# Mutations in a minibinder against a clostridial DUF3786 protein

The target was a DUF3786 domain-containing protein from Clostridia.

Target sequence: MLKEISEKEFEDKVNIRFKNINEGFFRFNNKILKVNEECEEKNMISFMEQAFDLNGEDNAYVDFYYNYIDDEAKEKFEKLLCQEDKEFLENFKNQCNDKGVYYRLSKDSIPFITRLNINEVLFCTIYFTKKPMTIWGNYNKKFPIFYDSEKVLELYDIIAKNNKLIIEQN

Starting minibinder: MIEEILKKDDSPEELLSKFASTFWDIAVKMSRKEIEELLEALSPEKRKLFLKAFDTAGPGASQVLFWKLEGKYKKELKKKKK

A model of the two together, with the target as the first chain:
Amino acid sequence: MLKEISEKEFEDKVNIRFKNINEGFFRFNNKILKVNEECEEKNMISFMEQAFDLNGEDNAYVDFYYNYIDDEAKEKFEKLLCQEDKEFLENFKNQCNDKGVYYRLSKDSIPFITRLNINEVLFCTIYFTKKPMTIWGNYNKKFPIFYDSEKVLELYDIIAKNNKLIIEQN
Amino acid sequence: MIEEILKKDDSPEELLSKFASTFWDIAVKMSRKEIEELLEALSPEKRKLFLKAFDTAGPGASQVLFWKLEGKYKKELKKKKK
């Protein structure tokens, strides 16, 4: 379940954040997380679930812009979701106000958010804060990631390799 | 917001960065009609920079803004992505 947070709380909790990618490239170390061909969705979900476990529930955040797409776009968005994600979205609409952008992640929200990125439905940026690393949504299953220490990157590289993903030079 | 950015005499590089950084405000606060009016009112040079900002702005905000576009600007952006 996504739990809404204020912009102020987001800014207080998340250090690896920026409004355009060139700021990210200038301020932080960066790589590309690349999803391999076989079982792409399953492998990426597993990676994201393990990354979540590495950080803990209070240390994972996301931006999710559903409240700001118009009604026509919402219809197209909903048609692209599998049944599990349609049910997740209905619960989200019933539990969250209609003005939020930033949310704290839970383990059960990971498949929903991950599918949005993999299937290019509505891109989300994910922010892990205990082992700081930020993942930008992007086309072609090549996700820019940002981090501030090589020791942290090594942890995510292990997780990626265990899930048949590649972290490579941008 | 966007009006304040346009009043300043920024270099093309500075203006591009400012456009990219404001996409979440534009996506959240402006209607489809207001966005189209903004684009039509920009000089050709500034419009080109605004459209180029889709390459660097936040991906969620960019998608929301993209969905709010219609006509030639949306078509132009589609050609760049494919």

All structures and outcomes described here were predicted computationally, and none was measured.

## T56L

With T56L, the predicted association of the binder with the target improved. Binder Thr56, in helix 4, had rested against target Ile21 and shared a backbone-to-backbone hydrogen bond with it. Leu56 preserved both interactions, so the gain probably came from its larger, wholly nonpolar side chain being a better partner for isoleucine. This variant became the current lead.

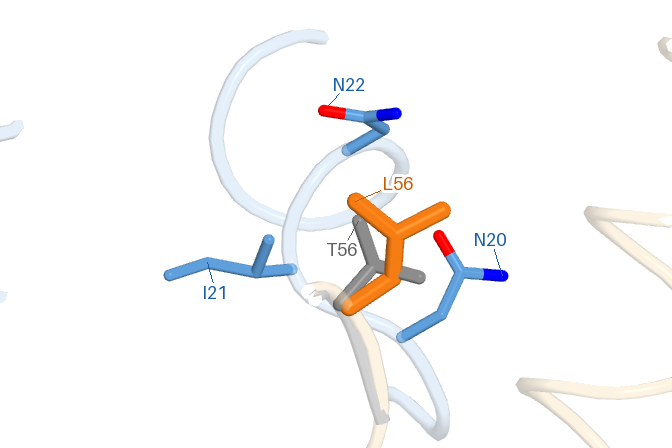
T56L beside target Asn20, Ile21 and Asn22, with the old side chain in gray, the new one in orange and target residues in blue. Dashes in these pictures mark polar contacts in a single prediction; the text counts only contacts that most of the models share.

## S21D

With S21D, the binder ranked far below the current lead in predicted binding. Ser21, in binder helix 2, had formed a hydrogen bond with target Asn20. The aspartate variant could not be placed reliably on the target, so its contacts were unknown. A charged carboxylate may have been hard to accommodate in place of the small, neutral hydroxyl. Ser21 was retained.

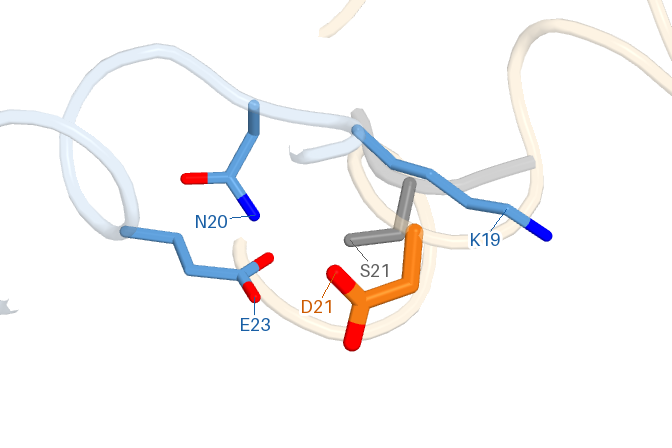
S21D, superimposed on the earlier design's pose, near target Lys19, Asn20 and Glu23.

## D25E and F66K

D25E and F66K together raised predicted binding over the current lead. Binder position 25, in helix 2, had no consistent target contact as either acid. Phe66, in helix 5, had none either, but the long, flexible Lys66 formed a hydrogen bond with target Tyr139. This bond plausibly contributed, although neither mutation was tested alone. The gain came despite binder Trp24 losing its hydrogen bond and packing with target Tyr65, and binder Gln63 its packing with target Phe123. Both mutations were carried forward.

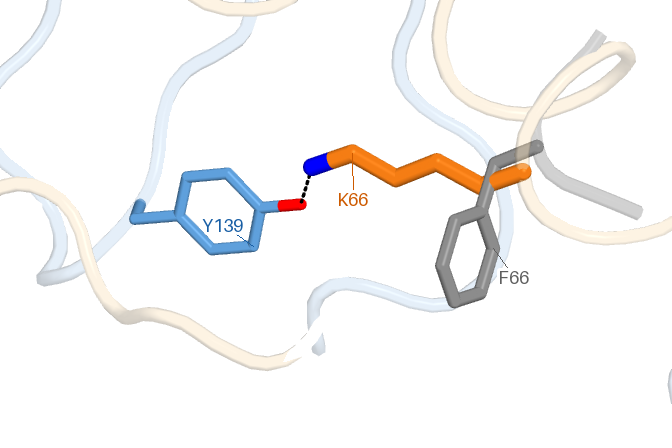
F66K shown with target Tyr139.

## L56D

The expected effect of L56D on affinity was strongly detrimental. Binder Asp56 kept the backbone hydrogen bond and the contact with target Ile21, so the pattern of contacts did not explain the loss. The likely cause was chemical: a carboxylate pressed against a hydrocarbon side chain gives up water without gaining a polar partner. The current lead kept Leu56.

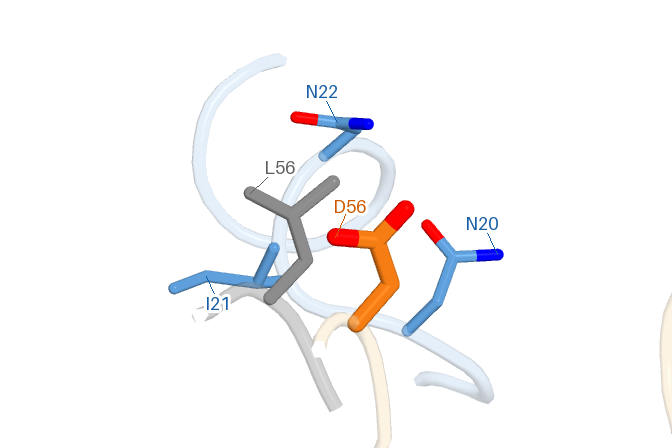
L56D beside target Asn20, Ile21 and Asn22.

## W24P and G58P

With W24P and G58P, the modelled association strengthened. In binder helix 2, Pro24 lay against target Lys19, as Trp24 had. In the loop before helix 5, Gly58 had only grazed target Lys19 and Trp136, whereas Pro58 sat against both. Its ring may have added nonpolar surface while stiffening the loop, but the two prolines were not assessed separately.

Elsewhere, the hydrogen bond to target Asn20 passed from binder Ser21 to Ser17, and binder Ala27 met target Tyr65. The variant became the current lead.

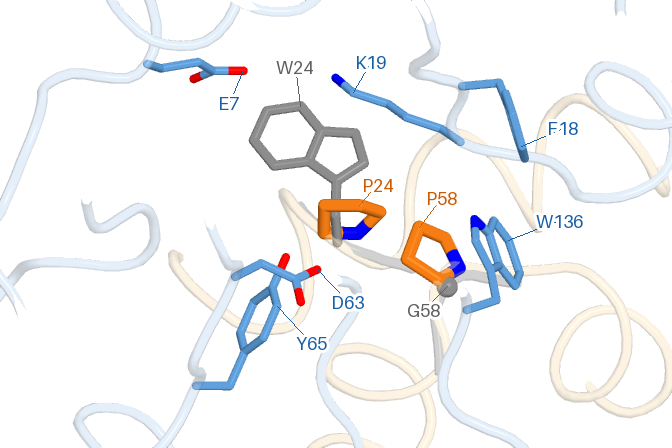
G58P and W24P among target residues including Phe18, Lys19, Tyr65 and Trp136.

## S17A and P59V

With S17A and P59V, predicted binding placed the variant far below the current lead. In binder helix 2, Ala17 lacked the hydroxyl that had bonded to target Asn20, and Ser21 resumed that role. At the start of helix 5, Val59 touched the same target residues as Pro59: Phe123, Trp136 and Gly137. Binder Ala20 and Pro24 lost their contacts with target Asn20 and Lys19, respectively. Either the missing hydroxyl or the loss of proline's shape and rigidity could have mattered. Neither mutation was kept.

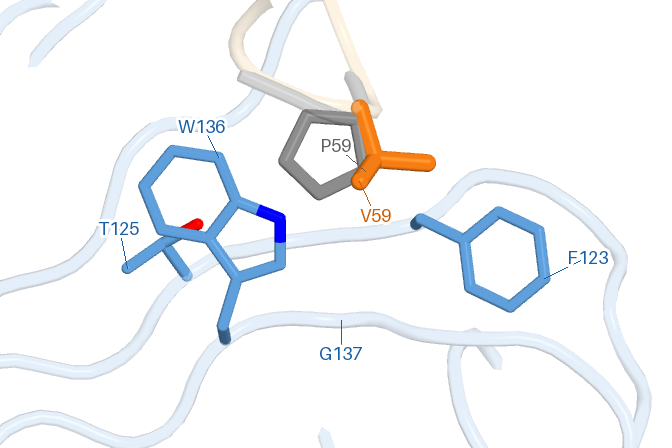
P59V against target Phe123, Thr125, Trp136 and Gly137.

## L56Q and A61L

L56Q and A61L lowered predicted binding relative to the current lead. Binder Gln56 preserved the interactions with target Ile21 and added a hydrogen bond to target Asn20. In helix 5, Leu61 contacted target Tyr65, as Ala61 had. Binder Glu25 gained a salt bridge with target Lys19 but approached the like-charged target Glu7, while binder Ser17, Pro24 and Ala27 lost their contacts. A polar residue beside Ile21 or extra bulk against Tyr65 may have outweighed the new bonds. The pair was discarded.

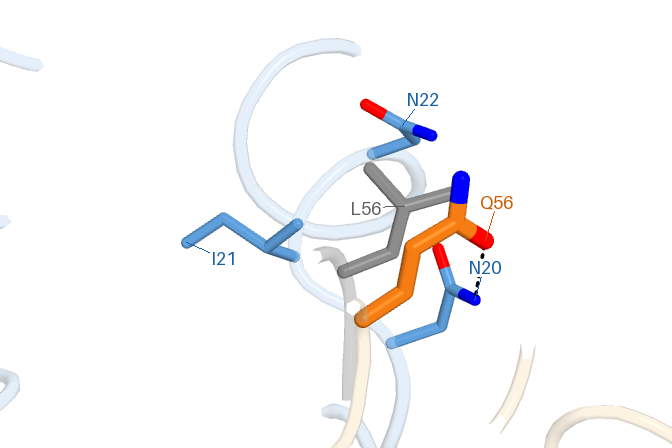
L56Q beside target Asn20, Ile21 and Asn22.

## S17L and K80R

No appreciable effect on affinity was expected from S17L and K80R. Binder Leu17 exchanged serine's hydrogen bond to target Asn20 for nonpolar contact with target Asn22. Binder Ser21 bonded to Asn20 instead, and binder Ala20 and Pro24 lost their contacts. Near the end of helix 5, Arg80 only brushed target Tyr139, where Lys80 had made no lasting contact. The current lead was unchanged.

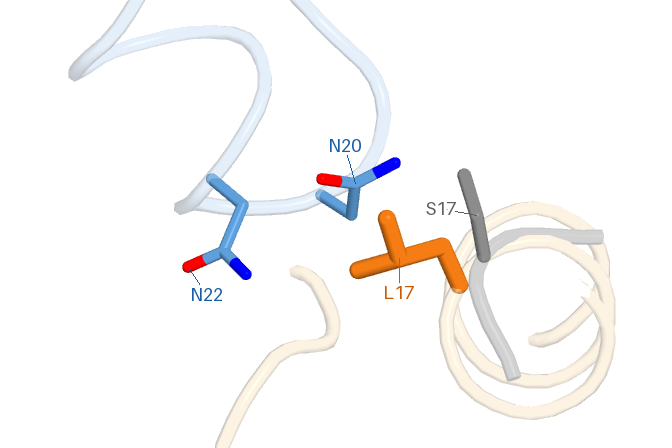
S17L near target Asn20 and Asn22.

## S17L

With S17L alone, the predicted association held. Binder Leu17 again lay against target Asn22, with the same gain at binder Ser21 and losses at Ala20 and Pro24. The Ser17 hydroxyl therefore appeared replaceable. This cast suspicion on P59V in the earlier pairing with S17A, although alanine might simply have been too small to compensate as leucine could. Ser17 remained in the current lead.

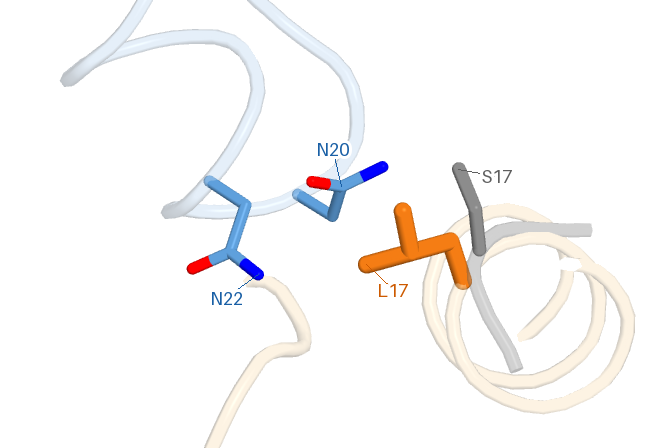
S17L, as a single mutation, near target Asn20 and Asn22.

## L16V

With L16V, the binder ranked alongside the current lead in predicted binding. Neither leucine nor valine at this helix 2 position engaged the target consistently, which probably explained the tolerance. The hydrogen bond to target Asn20 moved from binder Ser17 to Ser21, binder Leu56 reached target Asn22, and binder Ala20 and Pro24 lost their contacts. The mutation was not adopted.

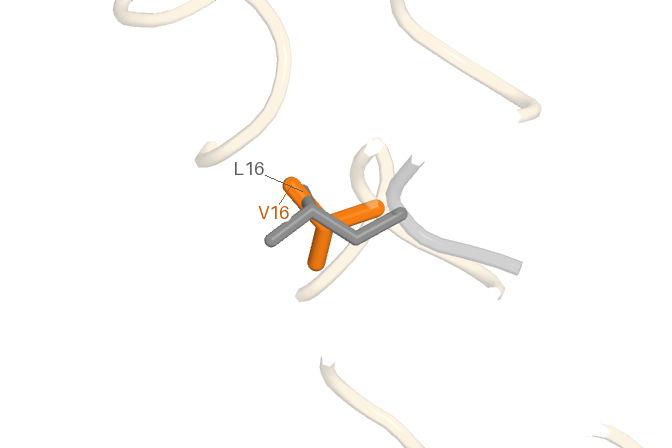
L16V, with no target residue near enough to be drawn.

## P59Y and G60V

P59Y and G60V sharply reduced predicted binding against the current lead. The binder adopted a different pose, in which Tyr59 lay against target Phe25, Asn138 and Pro144 and hydrogen-bonded to target Asn170, leaving Pro59's former partners. Binder Gly60 had skimmed target Tyr65, Leu122 and Phe123, but Val60 had no persistent contact. The start of helix 5 probably lacked room for one or both larger side chains. Both were rejected.

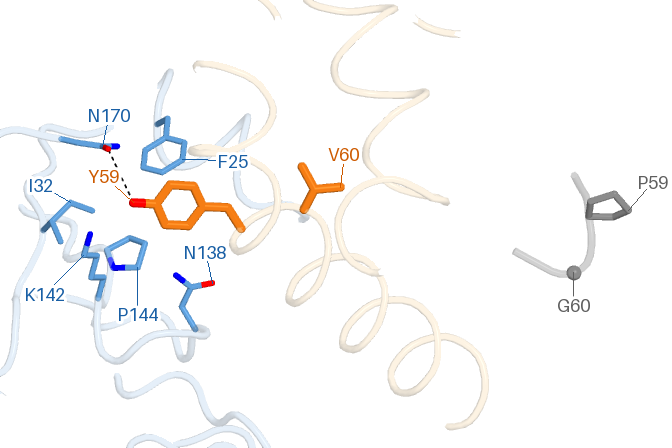
P59Y and G60V, with the old binder superimposed on the new pose, near target residues including Phe25, Asn138, Pro144 and Asn170.

## T22A

T22A was expected to leave affinity essentially unchanged. Binder position 22, in helix 2, made no regular target contact as threonine or alanine, so the hydroxyl apparently contributed little. Only the contact between binder Ala20 and target Asn20 was lost. The current lead kept Thr22.

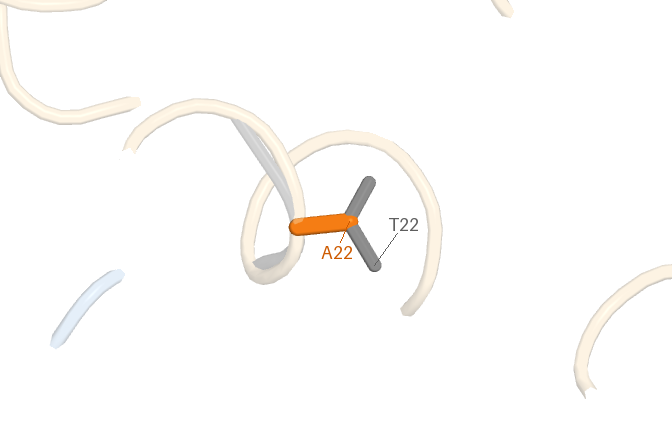
T22A, with no target residue within drawing range.

## S17L and E70D

With S17L and E70D, the modelled association stayed about level. Binder Leu17 met target Asn22 and was accompanied by the same helix 2 rearrangement as before. In helix 5, Glu70 had no stable partner, and the shorter Asp70 made only marginal contact with target Lys76, without a salt bridge. Binder Trp67 also reached target Phe77. Neither mutation was carried forward.

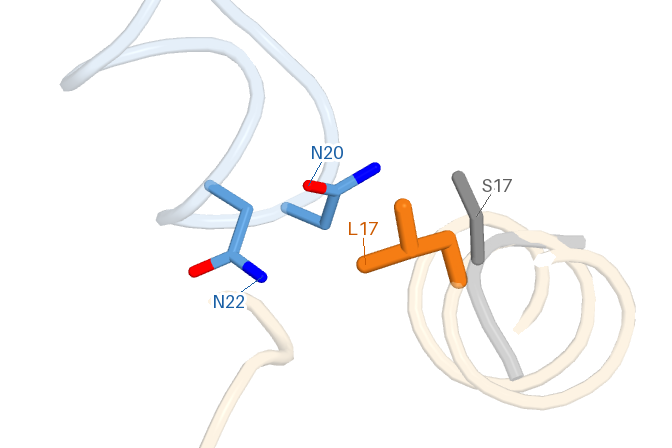
S17L, from the variant also carrying E70D, near target Asn20 and Asn22.

## P24D and W67Y

With P24D and W67Y, the variant ranked level with the current lead in predicted binding. Binder Asp24 kept proline's contact with target Lys19 and added a salt bridge to it, but lay close to the negatively charged target Glu7. In helix 5, Trp67 had covered target Ile69, Ala73 and Leu122. The smaller Tyr67 lost Leu122 but hydrogen-bonded to the backbone of target Val121. Binder Gln63 gained a hydrogen bond to the backbone of target Glu120 and packing with target Phe123. Gains and costs may have cancelled, and the current lead stood.

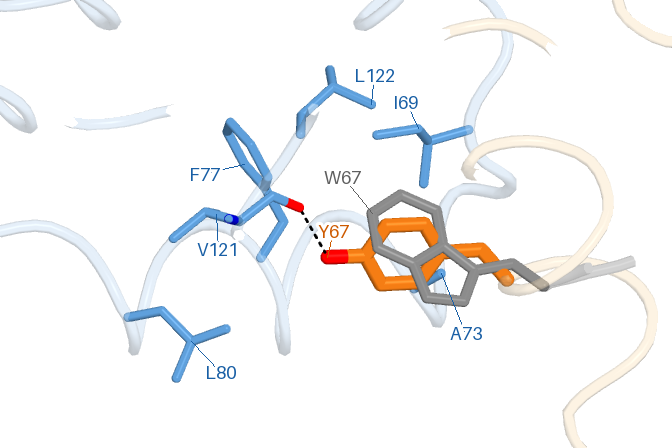
W67Y among target residues including Ile69, Ala73, Val121 and Leu122.

## A20Q and W67F

A20Q and W67F brought predicted binding far below that of the current lead. In binder helix 2, Gln20 touched target Asn20, as alanine had, without adding a hydrogen bond. Binder Phe67 retained target Ile69 and Ala73 but lost Leu122, and unlike tyrosine it had no hydroxyl to offer in exchange. Binder Ser17, Pro24 and Ala27 lost their contacts, while Val28 and Gln63 gained packing with target Tyr65 and Phe123, respectively. Crowding at position 20 or poorer coverage at 67 could have been responsible. Neither mutation was retained.

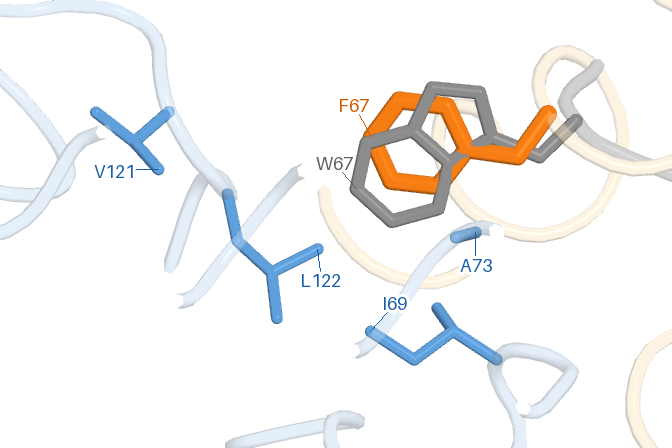
W67F beside target Ile69, Ala73, Val121 and Leu122.

## A57E

The predicted effect of A57E on affinity was severely detrimental. Ala57, in the binder loop before helix 5, had lightly touched target Lys19 and Trp136. Glu57 made only faint contact with target Trp136 and Asn138 and formed no salt bridge. Binder Ala20, Pro24 and Ala27 lost their contacts, although binder Ser17 and Ser21 gained interactions with target Asn20. A long, charged side chain here may have disturbed the seating of helix 2. Ala57 was kept.

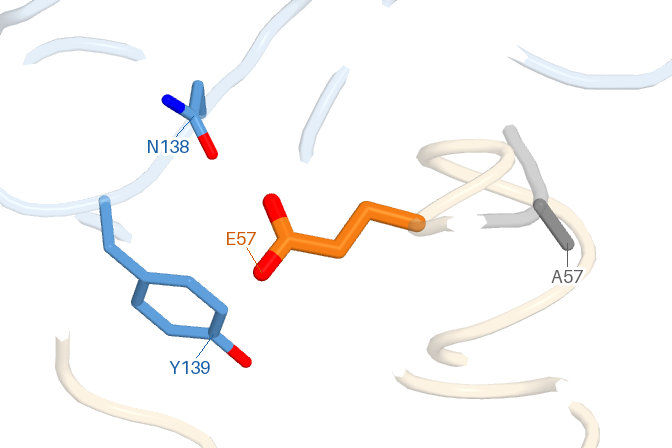
A57E, with the old binder superimposed on the new pose, near target Asn138 and Tyr139.

## The final design

The best design overall carried W24P, D25E, T56L, G58P and F66K. Its predicted binding was far better than that of the starting design, and its interface was modelled with confidence.

Final sequence: MIEEILKKDDSPEELLSKFASTFPEIAVKMSRKEIEELLEALSPEKRKLFLKAFDLAPPGASQVLKWKLEGKYKKELKKKKK

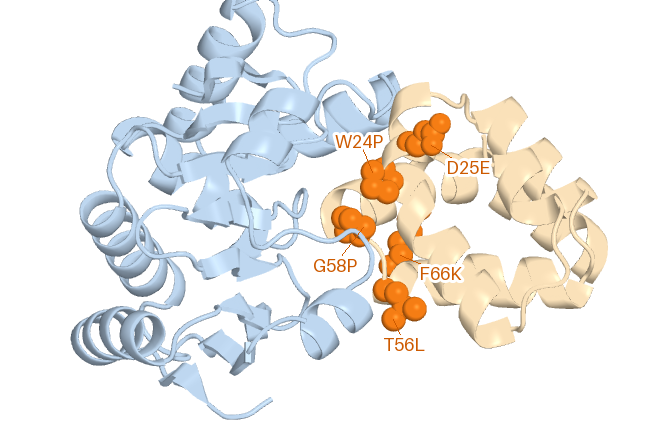
The final complex, with the target in pale blue, the binder in pale orange and side chains that differ from the start as orange spheres.

## What the predictions favor against this target

The predictions favored a nonpolar side chain at binder position 56, with leucine the best of those tried, beside target Ile21 and its backbone hydrogen bond. They also favored compact residues at the entry to helix 5: Ala57, Pro58, Pro59 and Gly60, facing the region around target Trp136 and Phe123. Further along, binder Lys66 supplied a hydrogen bond to target Tyr139, and Trp67 a broad aromatic surface for target Ile69, Ala73 and Leu122. Tyrosine at 67 was tolerated in combination with P24D.

Helix 2 presented small residues to target Lys19, Asn20 and Tyr65, with binder Ser17 or Ser21 bonding to Asn20. Binder positions 16, 17 and 22 accepted some substitutions without predicted benefit. Binder Val28 and Val64 against target Tyr68, Gln63 bonding to the backbone of target Val121 and Phe123, and Arg32 paired with target Asp70 also carried the interface, but were never mutated.

The clearest changes to avoid were acidic residues at binder positions 21, 56 and 57, each of which alone caused a large predicted loss. Added bulk at 20, 60 or 61, replacement of Pro59, glutamine at 56 and phenylalanine at 67 were also suspect, although each was seen only alongside another mutation.